Nanobody variants against O-phospho-L-seryl-tRNA:Cys-tRNA synthase 1 from Archaeoglobus fulgidus

Target sequence: DFINIDPLQTGGKLTEEARQALLEWGDGYSVCDFCTTGRLDEIKTPPIHDFIHNQLPKFLGCDVARVTNGAREAKFAVMHSLAKKDAWVVMDENCHYSSYVAAERAGLNIALVPKTDYPDYAITPENFAQTIEETKKRGEVVLALITYPDGNYGNLPDVKKIAKVCSEYDVPLLVNGAYAIGRMPVSLKEIGADFIVGSGHKSMAASGPIGVMGMKEEWAEIVLRRSEKYKNKEVELLGCTARGATIITLMASFPHVRERIKRWDEEVEKARRFAAEMEKLGIKQLGDNPHNHDLMFFHAEVLYEISKKAKGGRFFLYRELKSRKIHGIKPGLTRYFKLSTYGLSDEEVDYVLNAFKEIIEKYS

Starting nanobody, numbered sequentially: EVQLVESGGGLVQPGGSLRLSCAASGFTFSSYEMSWVRQAPGKGLEWVASISSSGSETNYVDSVKGRFTISRDNAKKSLYLQMNSLRAEDTAVYYCARDTGDRQGFDYRGQGTLVTVSS

Backbone model:
């Protein structure tokens, strides 16, 4: 066995229930709102249609929800639906690359809300407001996007204030919650934004690619507009909204996911304990302080200096961790790296902390 | 398409010198930190030296300090490693590597050039 600290791989671990469901139902069925007949009729806990149209909106705190081929499709669908010639999207500098490519595909100009300097790298409501105001001088701003949290630093920006700013400028707000939905409590209604997207395979204990998308009712006519050329098909979504194996695992894990988000405070405290112990080793946690998410980014000058002396150089940290069956930090990283403690037991957290301590002591 | 092509390797006696070159194409060379990494027969990769995008900062593993000099020519999109006072333990395949300098490690490397230090 090994301990996995890669943020991409901690929130998507399947439940036993999802593993069994994959074995029973994981055939390559084509599935949509209207295509859940035959063998798929036998799925009653809950039926696929009920999950998508009743349970998922309630979970996301929204009026209308869909399942997509990952959060990237969801972001593109929103962006493309709202796109106009020469229009702009305003999005945070900490965003995931898929936000850039979605905007590019949608034909939108991008205005970036700058992050603050080292060590916080934060996205502030004030910088968001300033960027919207400046961008409106250049053209129409059709959408704002905020990454909550970002996948680099694990920062959780003040998304309620950002939503209020966007509302005051009449700009709809999309919340990219790929590292939030399924890990922590999140509600579109409570945030006050217009769209929310999540990643099943990153954060909802599901096989991927699978994403979730939620919106206010008023946006459904635009984003989920029906084809004028073929009955009962939504133009912006790629293929049917449900996916055989991936939707099955999402649904099977869902009861567990609903319960685990209630324990989010425990995950935050575990991350804070980890970060505090790393600080004692000279490894500084960057971003929000106090930290509010399981994803952490570290500045480890001590490990970089060791790399100048260690056999293998900058590859030494990867090798030392791998020899202790700790995976998730890429070969060649020493000075800066990210990791996640999500879902680790206290014993596993202690084991990882001790490994870093032993590695530093070995080279002192 | 990113390409890194190393040259300049060969057989040299202990105490000798070699100069390695790396021709880069397919990316904005002047925007990236670059590194040399090496792999001795039957061993894992070892980082040797890095140079900042401007060429103003260099870093070396201790075992090569004072003997090796990393340099770059951004106009020619080339990376160099001058290796002096070579020792048997410097025998390795030397790779030119694009260095992200932070979160991704080394994202591209070339095919390598063999340096053999032997009597």
């Amino acid at each position: 066995d090994f301990i996995n600290i890669d943020p991409l791989q901690t929130g998507g671990k399947l439940t036993e229930e999802a593993r069994q469901a994959l074995l029973e139902w994981g055939d390559g069925y084509s599935v949509c709102d209207f295509c859940t007949t035959g063998r798929l009729d036998e799925i009653k806990t809950p039926p696929i249609h009920d999950f998508i149209h009743n349970q998922l909106p309630k979970f996301l705190g929204c009026d209308v929800a869909r399942v997509t081929n990952g959060a990237r499709e969801a972001k593109f669908a929103v962006m493309h639906s709202l796109a106009k010639k020469d229009a702009w999207v305003v999005m945070d500098e900490n965003c995931h690359y898929s936000s850039y490519v979605a905007a590019e595909r949608a034909g939108l100009n991008i205005a970036l809300v700058p992050k603050t300097d080292y060590p916080d790298y934060a996205i502030t409501p004030e910088n968001f407001a300033q960027t919207i105001e400046e961008t409106k001088k250049r053209g129409e701003v059709v959408l704002a996007l905020i990454t909550y949290p970002d996948g680099n630093y694990g920062n959780l920006p003040d998304v309620k204030k950002i939503a209020k700013v966007c509302s005051e400028y009449d700009v709809p707000l999309l919340v990219n919650g790929a590292y939030a939905i399924g890990r922590m409590p999140v509600s579109l209604k409570e945030i006050g934004a217009d769209f929310i997207v999540g990643s099943g395979h990153k954060s909802m204990a599901a096989s991927g690619p699978i994403g979730v998308m939620g919106m206010k009712e008023e946006w459904a006519e635009i984003v989920l507009r029906r084809s004028e050329k073929y009955k009962n098909k939504e133009v912006e979504l790629l293929g049917c909204t449900a996916r055989g194996a991936t939707i099955i695992t999402l649904m099977a894990s869902f009861p567990h996911v609903r319960e685990r988000i209630k324990r989010w405070d425990e995950e935050v405290e575990k991350a804070r304990r980890f970060a505090a112990e790393m600080e004692k080793l000279g490894i500084k946690q960057l971003g929000d302080n106090p930290h509010n998410h399981d994803l952490m980014f570290f500045h480890a000058e001590v490990l970089y200096e060791i790399s100048k002396k260690a056999k293998g150089g900058r590859f030494f940290l990867y090798r030392e961790l791998k020899s202790r069956k700790i995976h998730g930090i890429k070969p060649g990283l020493t000075r800066y790296f990210k990791l996640s403690t999500y879902g680790l037991s206290d014993e596993e957290v202690d084991y990882v902390l001790n490994a870093f301590k032993e590695i530093i002591e070995k080279y002192s | 398409e990113v390409q890194l092509v190393e040259s300049g390797g060969g057989l040299v006696q202990p105490g000798g010198s070699l100069r390695l070159s790396c021709a880069a194409s397919g990316f904005t060379f002047s925007s990236y930190e670059m590194s040399w990494v090496r792999q001795a027969p039957g061993k894992g990769l070892e980082w040797v030296a890095s140079i900042s995008s401007s060429g103003s900062e260099t870093n070396y593993v201790d075992s090569v300090k004072g003997r090796f000099t990393i340099s770059r020519d951004n106009a020619k999109k080339s990376l160099y490693l001058q290796m002096n006072s070579l020792r048997a333990e410097d025998t390795a395949v030397y790779y030119c590597a694009r260095d992200t300098g932070d979160r991704q490690g080394f994202d591209y490397r070339g095919q390598g050039t063999l340096v053999t230090v032997s009597s």

Every structure and outcome here was computed, and none was measured.

1. The first variant changed binder asparagine 59 to isoleucine in CDR2, where Asn59 had hydrogen-bonded to target Tyr304. With this replacement, the binder was predicted to grip the target far more loosely than the starting design, which remained the running best. No reliable bound arrangement emerged. Isoleucine's side chain cannot form hydrogen bonds, so losing the link to Tyr304 was a plausible cause.

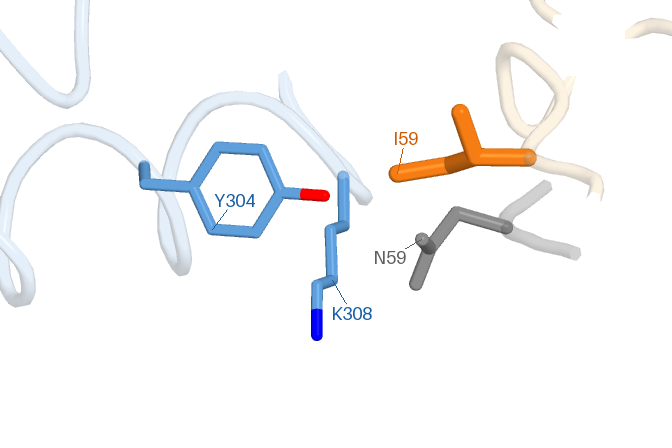
Binder asparagine 59 to isoleucine, with the old side chain gray, the new one orange, and target Tyr304 and Lys308 blue. Throughout, dashed lines are the polar contacts of just the one model drawn; the text goes by what most predictions agree on, which may be fewer bonds.

2. The same partner of target Tyr304 was changed from asparagine 59 to aspartate. The modelled interaction was strengthened, and this variant became the running best. Asp59 kept the hydrogen bond, packed against target Tyr304 and Lys308, and formed a salt bridge with the lysine. Aspartate probably helped by adding a complementary charge while preserving asparagine's size and ability to accept hydrogen bonds.

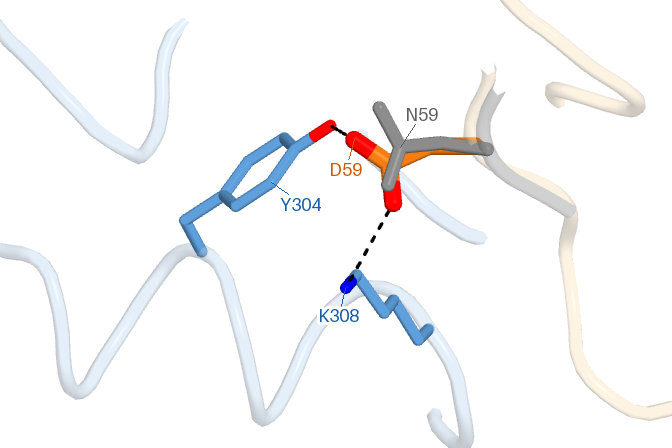
Binder asparagine 59 to aspartate, beside target Tyr304 and Lys308.

3. In CDR3, aspartate 99 to serine replaced the binder's salt-bridge partner for target Arg314. This binder was predicted to underperform the running best by a wide margin, so Asp99 stayed. The variant could not be placed on the target with confidence. Short, neutral serine presumably offered the arginine neither the reach nor the charge of a carboxylate.

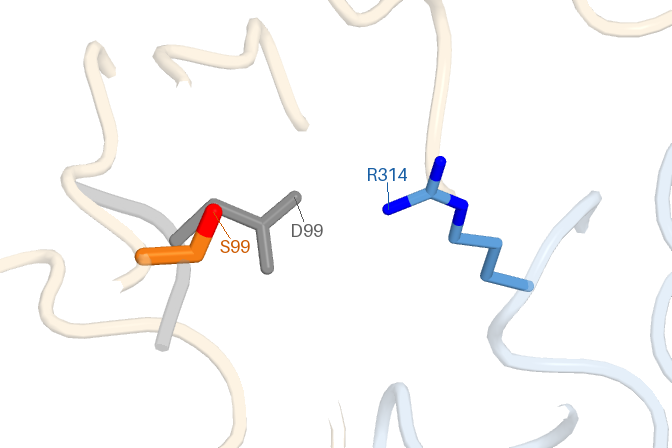
Binder aspartate 99 to serine, with target Arg314.

4. Glycine 105 to serine added a side chain at a CDR3 position that had only grazed target Pro331 and Leu333. Predicted affinity fell steeply, and glycine was retained. The bound structure was uncertain, and the old contacts did not explain the loss. The loop may have needed glycine's small size or its unusual backbone freedom.

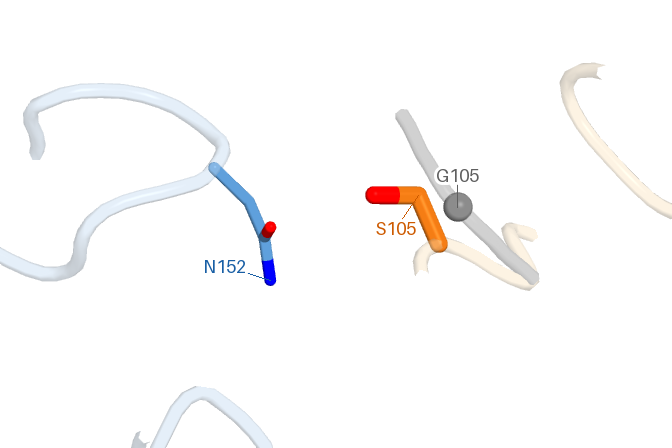
Binder glycine 105 to serine, with target Asn152 and the old binder overlaid on the new pose.

5. Aspartate 102 to leucine altered a CDR3 residue that had rested against target Phe297 and Tyr336. The target was predicted to find this binder a far looser partner, and the replacement was dropped. No dependable contacts could be assigned. Although leucine often suits aromatic neighbours, this loop position may have required a smaller or more polar side chain.

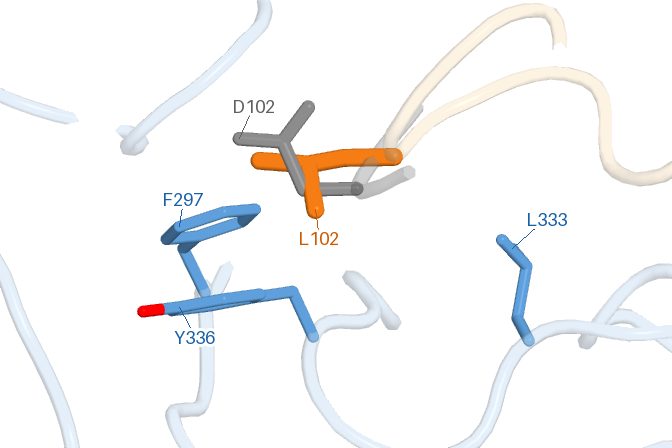
Binder aspartate 102 to leucine, with target Phe297, Leu333 and Tyr336.

6. Aspartate 99 to tyrosine put an aromatic ring where the binder had made its salt bridge to target Arg314. The computation placed this variant far below the running best, which stood unchanged. No convincing complex was obtained. Tyrosine can stack with arginine, but the losses with both a small and a large neutral residue suggested that the negative charge mattered.

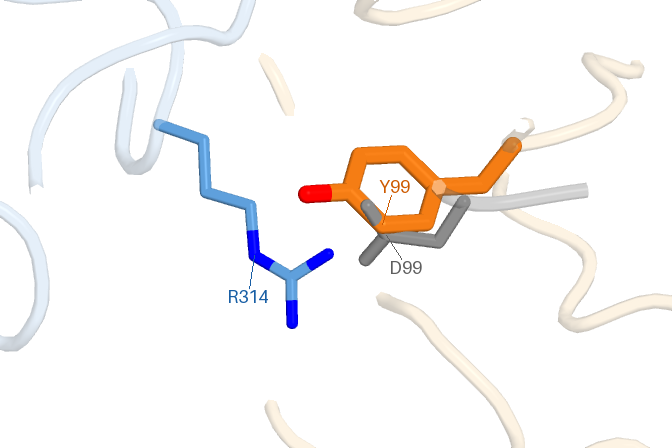
Binder aspartate 99 to tyrosine, with target Arg314.

7. This variant combined serine 50 to threonine in CDR2 with aspartate 102 to serine in CDR3. Ser50 had hydrogen-bonded to target Arg314, while Asp102 had lain against target Phe297 and Tyr336. The binder was predicted to grip more tightly than the running best, and both replacements were carried forward. The new residues kept the same contacts, leaving the gain unexplained. Threonine might have steadied the hydroxyl, or serine might have avoided burying a charge beside aromatic rings, but neither was tested alone.

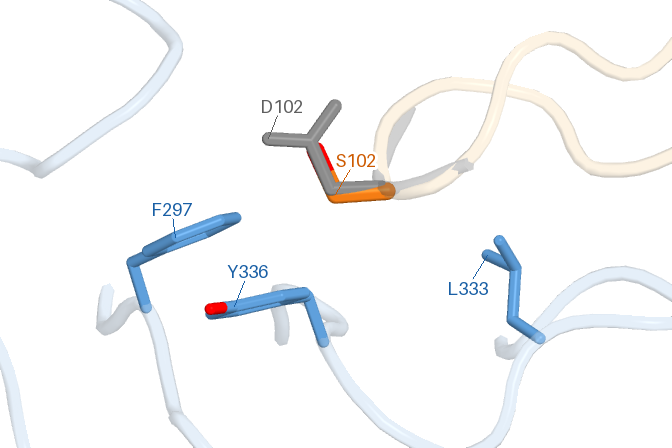
Binder aspartate 102 to serine, with target Phe297, Leu333 and Tyr336.

8. Aspartate 59 to alanine came with glutamine 104 to aspartate in CDR3. Binder Asp59 had engaged target Tyr304 and Lys308, and binder Gln104 had leaned on target Lys330. The computed interaction was severely undermined, and neither replacement was kept. The binder's position could not be established. Alanine could make neither the hydrogen bond nor the salt bridge of Asp59, a likely cost, though the shorter side chain at 104 may also have contributed.

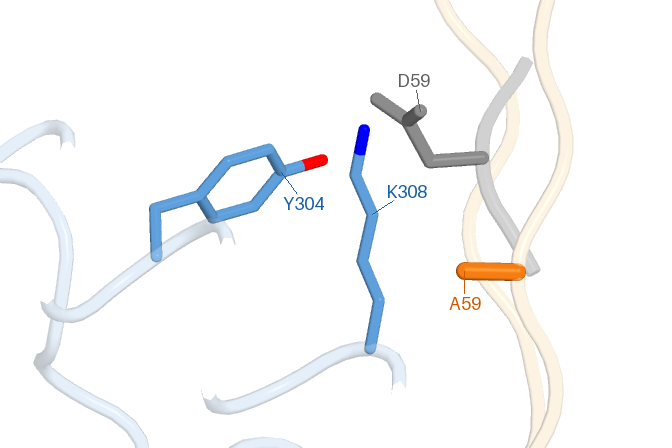
Binder aspartate 59 to alanine, with target Tyr304 and Lys308.

9. Two CDR3 neighbours changed together, arginine 103 to tryptophan and glutamine 104 to glutamate. In the running best, Arg103 had only brushed target Asn152 and Leu333, while Gln104 had contacted target Lys330. The variant was predicted to outbind the running best and took its place. Trp103 packed against target Asn152, Tyr153, Phe297 and Lys338, and Glu104 added a salt bridge to the Lys330 contact. A broad ring and a better charge match to the lysines were both plausible benefits, although their shares could not be separated.

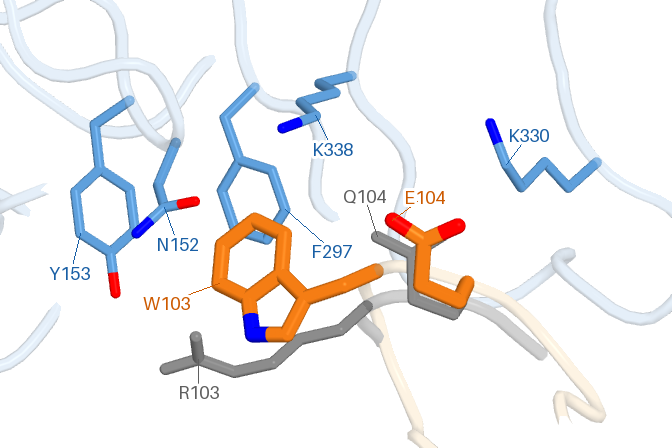
Binder arginine 103 to tryptophan and glutamine 104 to glutamate, with target Asn152, Tyr153, Phe297, Lys330 and Lys338.

10. Serine 35 to tyrosine in CDR1 was paired with threonine 50 to glutamate. Binder Ser35 had lightly touched target Arg314, to which binder Thr50 had hydrogen-bonded. Expected affinity fell sharply, and the pair was set aside. Modelling gave no trustworthy complex. Glutamate could in principle attract the arginine, but two larger side chains may have crowded the space around it.

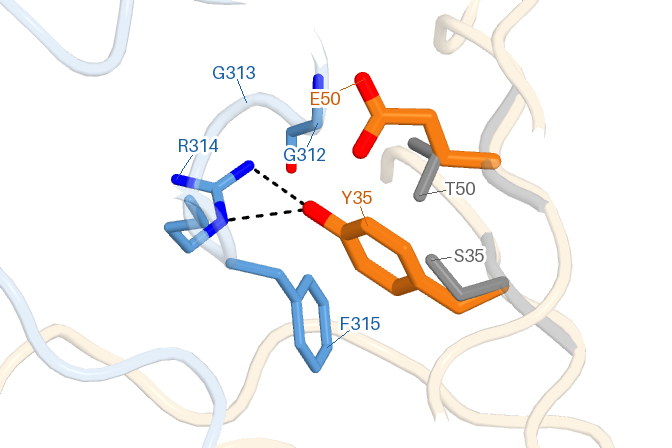
Binder serine 35 to tyrosine and threonine 50 to glutamate, with target Gly312 through Phe315 and the old binder overlaid on the new pose.

11. Glycine 101 to arginine placed a long, positive side chain where CDR3 had skimmed target Arg314 and Leu333. The target was predicted to find this variant a looser partner, so Gly101 stayed. Arg101 made only glancing contact with target Leu333 and Tyr336. Elsewhere, binder Val61 took over from Asp59 in packing against target Lys308, and binder Trp103 lost its packing with target Tyr153 while gaining a backbone hydrogen bond to target Lys330. Arginine seemed to shift the interface while adding little itself.

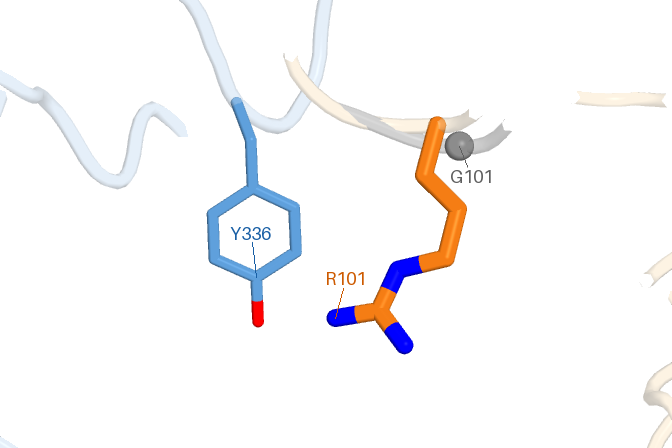
Binder glycine 101 to arginine, with target Tyr336.

12. Tryptophan 103 to tyrosine and phenylalanine 106 to tryptophan resized two CDR3 rings. Trp103 had covered target Asn152, Tyr153, Phe297 and Lys338, and Phe106 had sat against target Arg314, Phe315 and Gly332. The prediction put this variant far below the running best, and both replacements were discarded. Its binding geometry remained unresolved. The smaller ring may have covered too little, or the larger one may not have fitted.

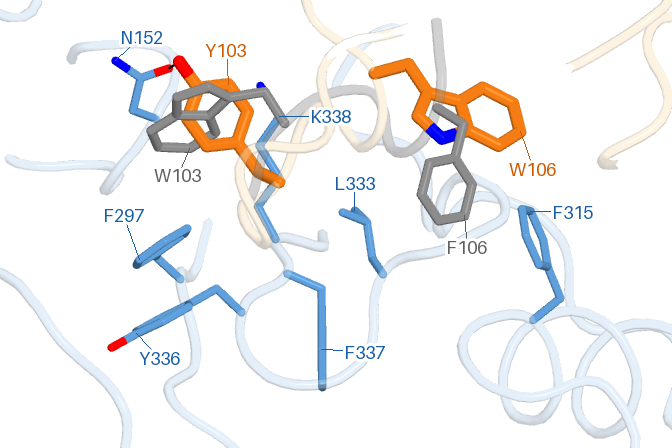
Binder tryptophan 103 to tyrosine and phenylalanine 106 to tryptophan, with target residues including Asn152, Phe297, Phe315 and Lys338.

13. Serine 102 to leucine accompanied tryptophan 103 to arginine. Both binder residues had touched target Phe297, with Trp103 also reaching target Asn152, Tyr153 and Lys338. The binder was predicted to grip far more loosely than the running best and was not kept. Leu102 packed against target Phe297 and Tyr336. Arg103 hydrogen-bonded to Asn152 but brought its positive charge against Lys338. In the framework, binder Val37 and Trp47 lost their packing with target Phe315, and Trp47 lost its backbone hydrogen bond to target Gly312. Repulsion may have compounded the cost of leucine seen in variant 5.

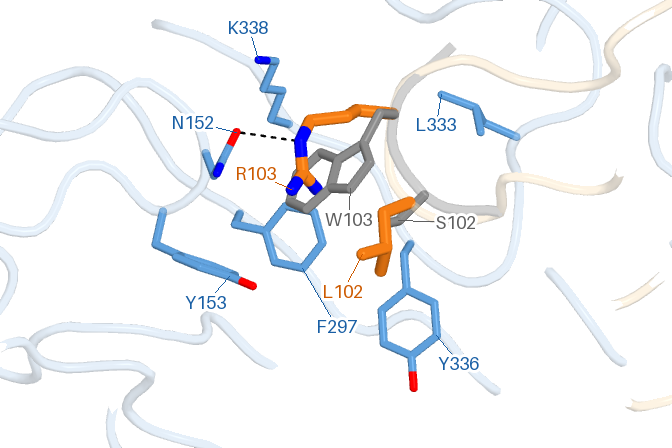
Binder serine 102 to leucine and tryptophan 103 to arginine, with target residues including Asn152, Phe297, Tyr336 and Lys338.

14. Threonine 50 to valine was combined with tryptophan 103 to arginine. Binder Thr50 had hydrogen-bonded to target Arg314, and binder Trp103 had occupied the patch around target Tyr153 and Phe297. The modelled interaction was greatly undermined, leaving the running best in place. Val50, lacking a hydroxyl, scarcely met target Tyr304 and Arg314. Arg103 touched target Asn152 and hydrogen-bonded to Tyr153, but lay near the like charge of target Lys115. Binder Trp47 and Phe106 lost packing with target Lys308 and Gly332 respectively, while binder Gly44 and Val61 gained contacts with target Arg319 and Lys308. The missing hydroxyl, the lost ring and charge repulsion could each have contributed.

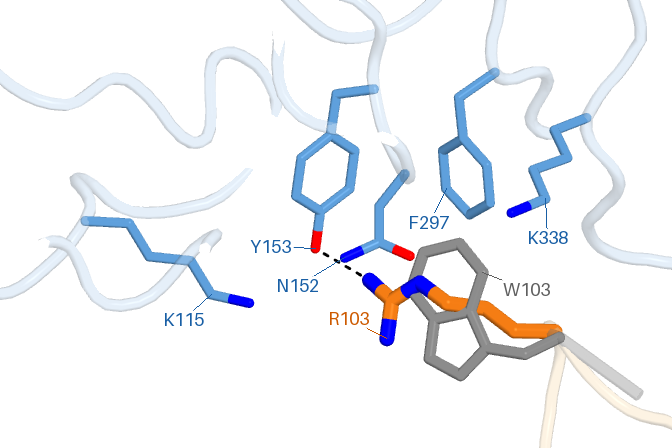
Binder tryptophan 103 to arginine, with target Lys115, Asn152, Tyr153, Phe297 and Lys338.

The best design overall was variant 9, which differed from the start by Thr50, Asp59, Ser102, Trp103 and Glu104. It was predicted to bind far better than the starting nanobody, with moderate confidence in its modelled interface.

Final sequence: EVQLVESGGGLVQPGGSLRLSCAASGFTFSSYEMSWVRQAPGKGLEWVATISSSGSETDYVDSVKGRFTISRDNAKKSLYLQMNSLRAEDTAVYYCARDTGSWEGFDYRGQGTLVTVSS

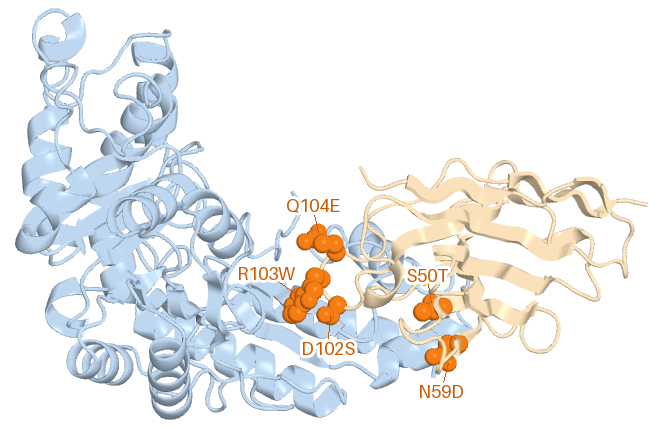
The whole final complex, with the target pale blue, the binder pale orange and the side chains that differ from the start as orange spheres.

The predictions favored a binder that met this target's positive charges with acidic side chains: Asp59 for target Lys308, Asp99 for target Arg314 and, less certainly, Glu104 for target Lys330. They also favored a small hydroxyl residue at binder position 50, serine at 102, tryptophan at 103 against target Tyr153 and Phe297, and phenylalanine at 106, although that evidence came from paired replacements. Binder framework residues Val37, Leu45, Glu46, Trp47 and Asp62, never varied, supplied packing and backbone hydrogen bonds along the target stretch from Lys308 to Arg319. The changes to avoid, by these predictions, were nonpolar residues at binder position 59, neutral ones at 99, leucine at 102, and side chains in place of Gly101 or Gly105. Combinations that enlarged positions 35 and 50 or returned arginine to 103 were also disfavored.